# Fitting a helical minibinder to YrrB

An arginine projects from a helix of the TPR repeat-containing protein YrrB, adding a positive charge to a site rich in leucine, valine and aromatic side chains. YrrB is our target, and the binder is a 90-residue miniprotein. All structures here are computed, and each statement about binding rests on a prediction of the interface, not on a measurement.

Target sequence: MNPNDLSAGIEKGRILYQLGRFDEAIQAFDAVIRIDRKNADAWYEKALVYSYMSCYEEVIQACDRSLQVNPEKAEAWFLRGLYLSVLDRCDEAILAYDNVLQIKPDSAGAWHNKGLIYERMGHYDKAITAYDSALRIHPDDKLVQENREKALNALKKK

Starting binder: MREILKKFLEKVEEEGTKESISEAILEEAKAIRKGKEDEAFNEDMASNAAQKVVRSAKKISEDPSNSEELREAAKLFRISFAKWAIKQAQ

That arginine is the target's Arg120, and in the starting model it forms hydrogen bonds with Asn48 and Gln51 on binder helix 4. Binder helix 5 lies across a largely hydrophobic surface that includes the target's Tyr52, Phe78, Leu82 and Tyr83. Each step modifies the working design, meaning the best design so far, and is judged against it.

## Helix 4 and the edges of the site

Step 1 makes the replacement R55D in helix 4. Our model estimates that it diminishes binding. The binder's Arg55 rests against the target's Val86 and hydrogen-bonds to its backbone, whereas the much shorter aspartate only grazes the target's Tyr56. Losing that reach probably costs more than is gained by removing a positive charge near Arg120. Elsewhere, binder helix 1 loses its salt bridges, while the binder's Asn42 and Asp44 pick up contacts. Arg55 stays.

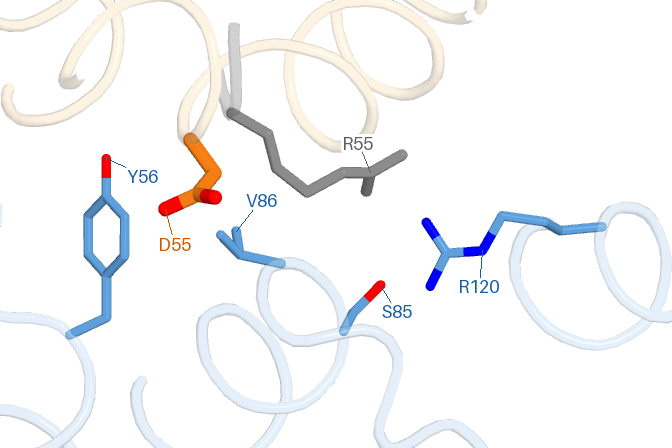
R55D beside the target's Tyr56, Val86 and Arg120, with the old side chain in gray, the new one in orange and target residues in blue. Each close-up shows one of several predicted models, with close polar atoms joined by dashes; the text follows the consensus of the predictions, so the two can differ.

Step 2 combines E43R in helix 3 with V54A in helix 4. When these enter the working design, predicted binding improves. Glu43 hardly reaches the target's Leu143, but arginine, with its longer side chain, settles against it. Ala54 gives up valine's contact with the target's Val86 and makes a backbone hydrogen bond to the target's Tyr56. The binder's Phe81 and Ala85 also come to rest on the target's Leu82, perhaps because the helices seat more closely. Neither replacement can be credited alone, and both are carried forward.

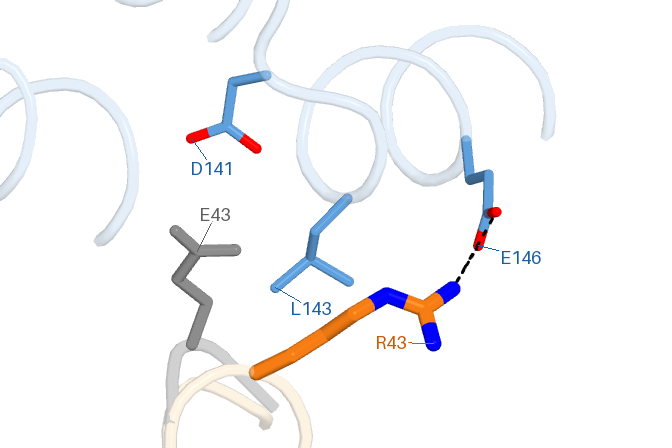
E43R with the target's Asp141, Leu143 and Glu146.

Step 3 exchanges basic residues, with K6R in helix 1 and R55K in helix 4. The modelled interaction with the target is essentially unaffected. Binder position 6 only brushes the target's Glu146, before and after. Lys55 trades arginine's packing against the target's Val86 for a salt bridge with the target's Asp88, and the binder's Ala85 loses touch with the target's Leu82. Gains and losses may cancel, and the pair is not kept.

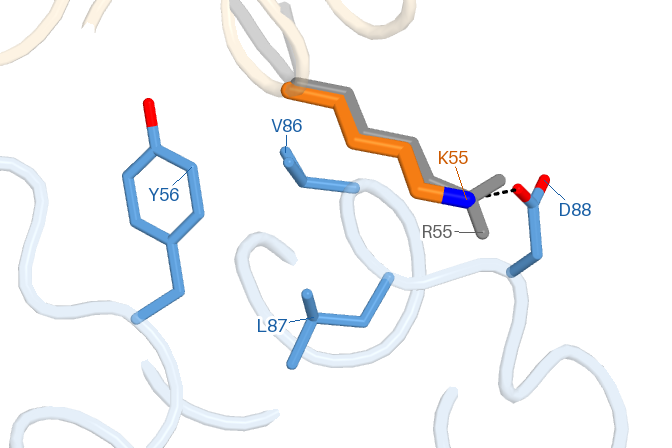
R55K near the target's Tyr56, Val86, Leu87 and Asp88.

## Along helices 4 and 5

Step 4 introduces A85R and A89E in helix 5. Taken together, they appear in the prediction to disfavor binding strongly. The binder's Ala85 sits against the target's Leu82 and Tyr83, and its Ala89 against the target's Glu75, Phe78 and Leu79. The variant cannot be placed reliably, so its contacts are unknown. Long, charged side chains plausibly fit poorly where methyl groups meet a mostly nonpolar surface. Both alanines remain.

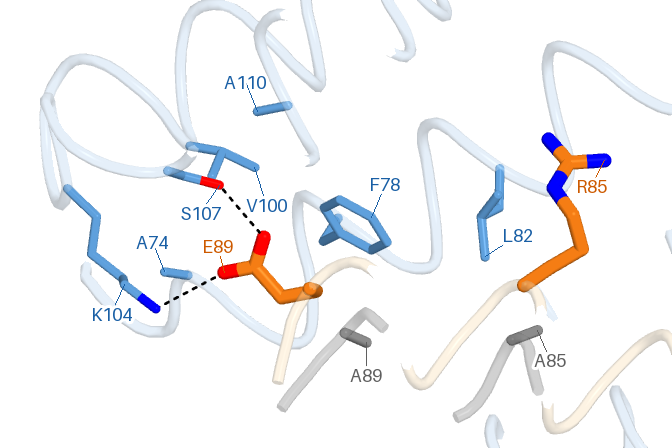
A85R and A89E with target residues including Phe78, Leu82 and Lys104.

Step 5 is Q51K in helix 4. Once it is made, the binder is expected to grip the target far more loosely than the working design does. Gln51 hydrogen-bonds to the target's Ser85 and Arg120 and leans on its Val86. Lysine retains only the Val86 contact, and the binder's Asn48 also loses its hydrogen bond to the Arg120 side chain. A likely reason is that glutamine's oxygen can accept a hydrogen bond from arginine, whereas lysine offers a donor and a like charge. Gln51 is retained.

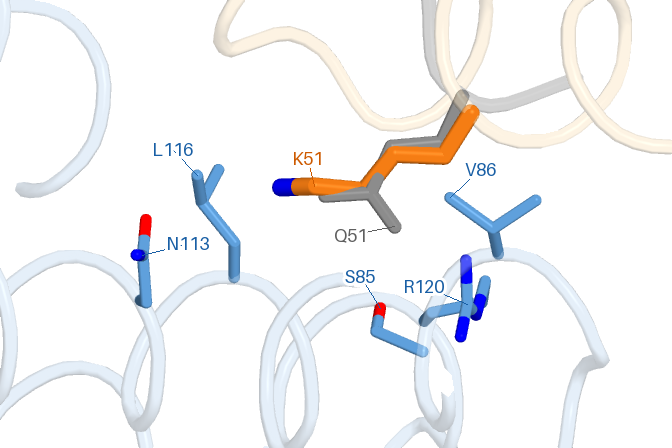
Q51K among the target's Ser85, Val86, Leu116 and Arg120.

Step 6 pairs R43L in helix 3 with K83P in helix 5. This variant's predicted affinity is much lower than the working design's. Beforehand, Arg43 touches the target's Leu143 and Lys83 lies against the target's Tyr52; afterward, no dependable arrangement of the complex emerges. Proline is the natural suspect, since it lacks the backbone amide hydrogen a helix needs, but its effect is not separated from the leucine's. Both are discarded.

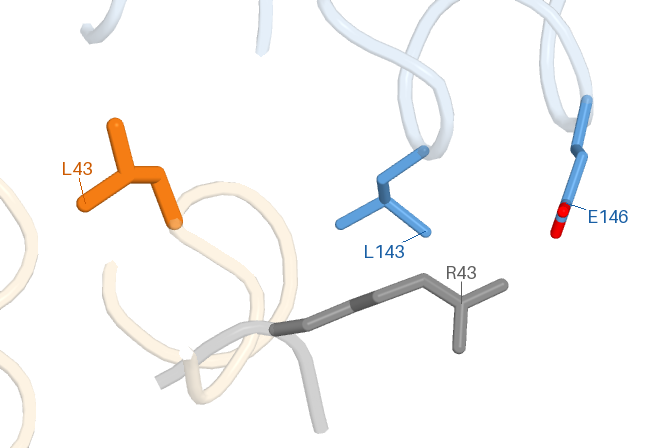
R43L near the target's Leu143 and Glu146, with the variant laid onto the earlier design's pose.

Step 7 makes I86L in helix 5. By our model's estimate, binding hardly changes. Isoleucine contacts the target's Leu48 and Tyr52, while leucine keeps only Leu48, and the binder's Phe81 and Ala85 draw away from the target's Leu82. A hydrophobic side chain of the same size seems adequate despite the thinner packing. With no gain, the working design keeps Ile86.

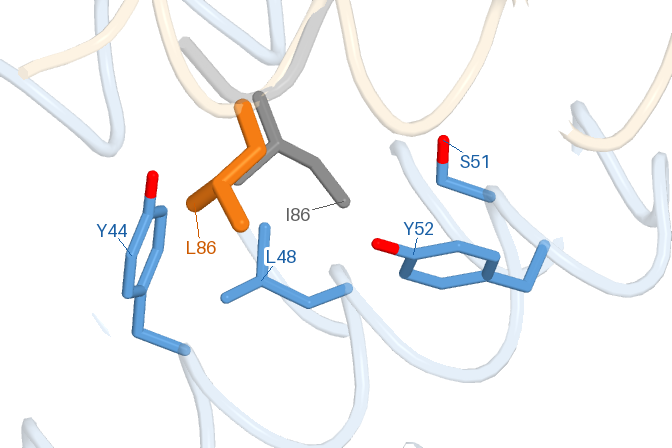
I86L beside the target's Tyr44, Leu48, Ser51 and Tyr52.

Step 8 joins S47V, in the loop before helix 4, to N48E in the helix itself. With these introduced, computed binding weakens. Ser47 skims the target's Leu116, and valine finds no lasting contact. Asn48 packs against the target's Leu116 and Arg120, hydrogen-bonding to the backbone of the first and the side chain of the second. Glutamate replaces all this with a salt bridge to Arg120. That charge pair may be a poor substitute for a snugly fitted amide, although the valine could share the blame. Neither is adopted.

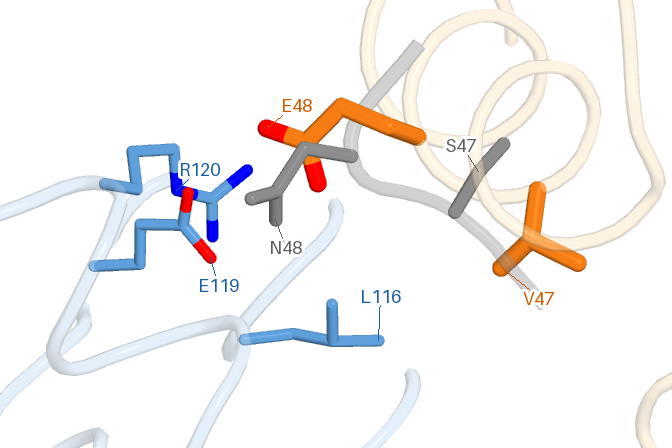
S47V and N48E with the target's Leu116, Glu119 and Arg120.

Step 9 places Q88Y near the end of helix 5. The predicted interaction suffers badly. Gln88 rests on the target's Phe78; tyrosine keeps that contact and also reaches the target's Gly109, but the whole binder shifts. Its Arg43 leaves the target's Leu143, and its Asn48 loses the hydrogen bond to Arg120. Accommodating the ring apparently disturbs distant parts of the interface, so Gln88 stays.

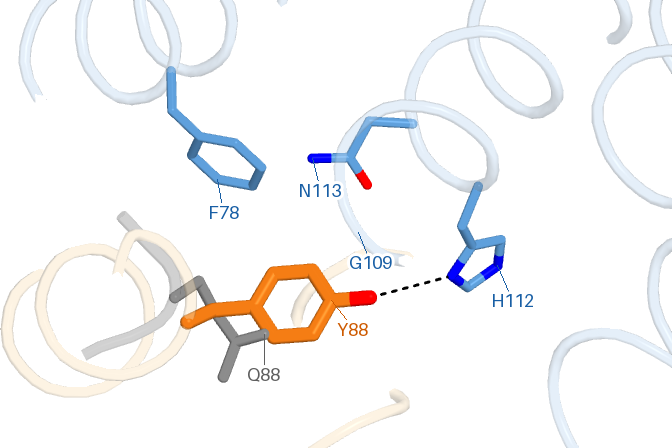
Q88Y near the target's Phe78, Gly109, His112 and Asn113.

## Helix 2 and the central contact face

Step 10 is E28M in helix 2. Taken on its own, it appears to favor binding in the model. Neither glutamate nor methionine makes a persistent contact with the target, so the contacts do not explain the result. Methionine suits helices and removes a charge, which might matter within the binder, but that is conjecture. Met28 joins Arg43 and Ala54 in the working design.

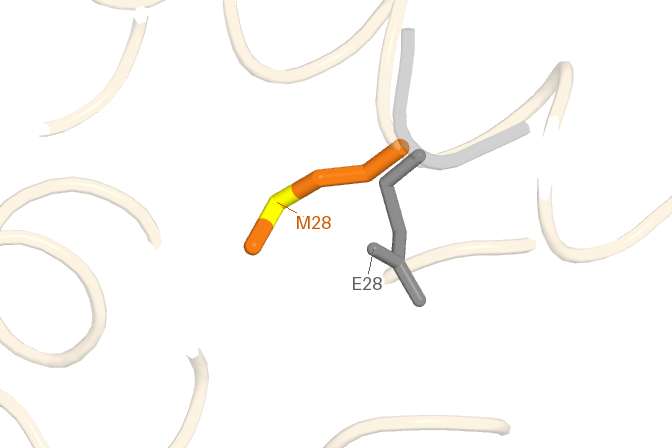
E28M, with no target residue close enough to be drawn.

Step 11 brings in A54F on helix 4 and A85Y on helix 5. With both made, the binder is predicted to hold the target much more loosely. Phe54 exchanges the backbone hydrogen bond to the target's Tyr56 for packing on the target's Tyr83 and Val86. Tyr85 keeps alanine's contact with the target's Leu82, leaves Tyr83 for Phe78, and hydrogen-bonds to the target's Tyr97 and Asn113. Meanwhile the binder's Asn48 loses its hydrogen bond to Arg120, its Gln51 comes off Val86, and its Phe81 comes off Tyr83. One or both rings probably make new contacts at the expense of the existing fit. The alanines are kept.

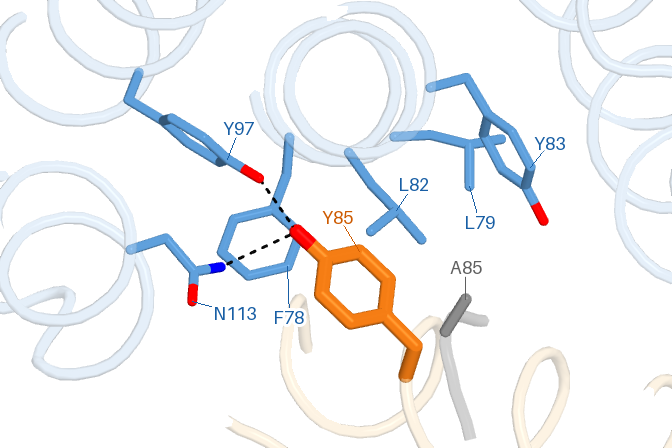
A85Y among the target's Phe78, Leu82, Tyr83, Tyr97 and Asn113.

Step 12 tries Q51E in helix 4. The variant's computed affinity is similar to the working design's. Like glutamine, glutamate hydrogen-bonds to the target's Ser85 and touches its Val86, and it now engages Arg120 through a salt bridge. The binder's Arg55, however, slips off Val86. Set beside step 5, this suggests that position 51 needs an oxygen to offer Arg120, with a full negative charge adding little. Gln51 remains.

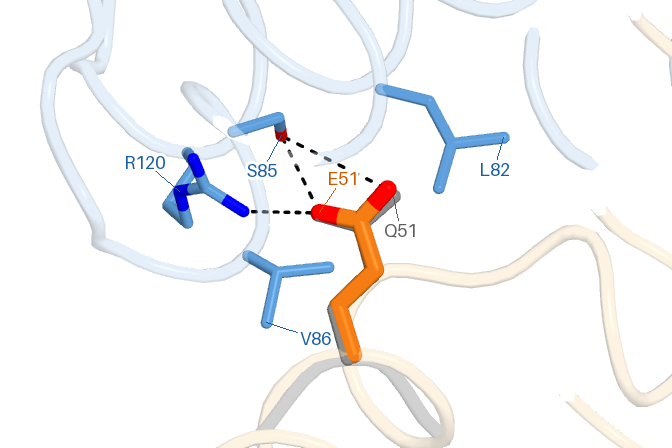
Q51E with the target's Leu82, Ser85, Val86 and Arg120.

## The rim and the approach to Arg120

Step 13 makes K58R in helix 4. Our model estimates no appreciable change in binding. Both side chains lie against Ser54 in a target loop, and both are long and positively charged, so they seem to do the same job. Lys58 stays in place.

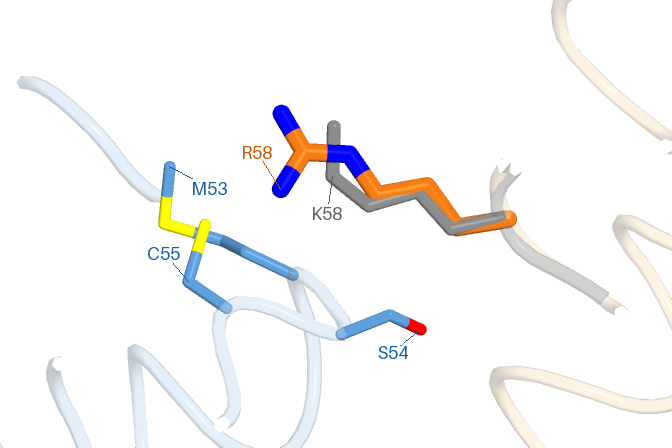
K58R beside the target's Met53, Ser54 and Cys55.

Step 14 puts K6P into helix 1. When it is introduced, predicted binding is left essentially unchanged. In the current working design Lys6 forms a salt bridge with the target's Glu146, while proline has no stable target contact. That bridge comes and goes between models, so it probably contributes little. A proline this near the start of the chain may also be easier to absorb than one in helix 5. It is not carried forward.

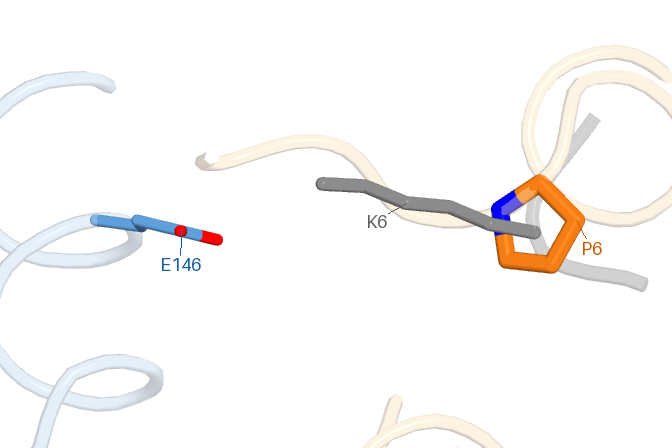
K6P with the target's Glu146.

Step 15 combines A46G, in the loop before helix 4, with Q51K. The modelled interaction suffers. Alanine and glycine at binder position 46 both make only glancing contacts around the target's Leu116. Here Lys51 keeps the hydrogen bond to the target's Ser85 and packs against Ser85, Val86 and Arg120, but this brings like charges together. The binder's Asn48 also loses its hold on Leu116. The result fits the idea that lysine is a poor partner for Arg120, though a more flexible loop could contribute. Neither replacement is kept.

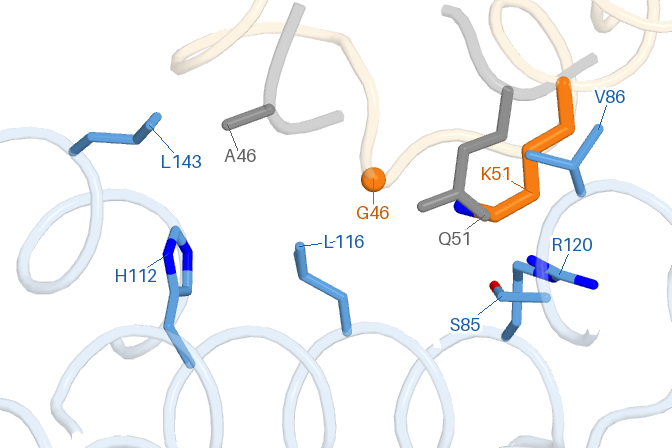
A46G and Q51K with target residues including Ser85, Val86, Leu116 and Arg120.

## The interface as a whole

The best design overall carries E28M, E43R and V54A. It is predicted to bind better than the starting binder, and its interface is modelled with confidence.

Final binder: MREILKKFLEKVEEEGTKESISEAILEMAKAIRKGKEDEAFNRDMASNAAQKVARSAKKISEDPSNSEELREAAKLFRISFAKWAIKQAQ

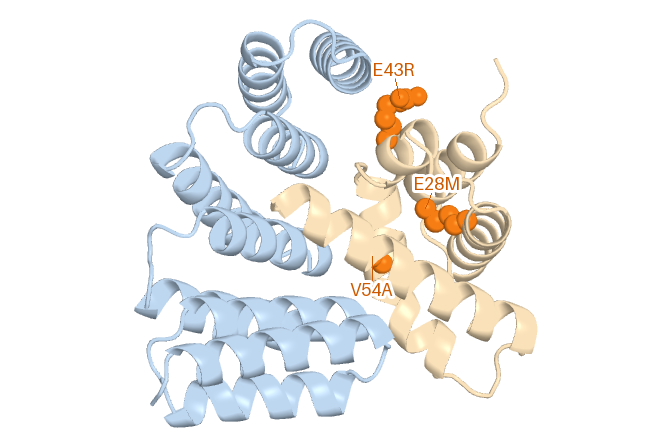
The whole final complex, with the target in pale blue, the binder in pale orange and the side chains that differ from the start as orange spheres.

The predictions favor a binder that meets the target's Arg120 with well-fitted polar groups: asparagine at binder position 48, and glutamine or glutamate, rather than lysine, at 51. On helix 5 they favor close nonpolar packing, with Phe81 and Trp84 against the target's Leu82, small alanines at 85 and 89, and isoleucine or leucine at 86. The binder's Arg43 and Ala54 are favored as a pair, and Met28 for reasons the contacts do not reveal. Position 55 fares better with a long basic side chain than with aspartate, while positions 6 and 58 tolerate the replacements tried.

The models argue against tyrosine at binder position 88 and, on the evidence of paired replacements, against large or charged residues at 85 and 89, an aromatic ring at 54 and proline at 83. They favor preserving the joint fit of helices 4 and 5 over adding bulk to gain a local contact.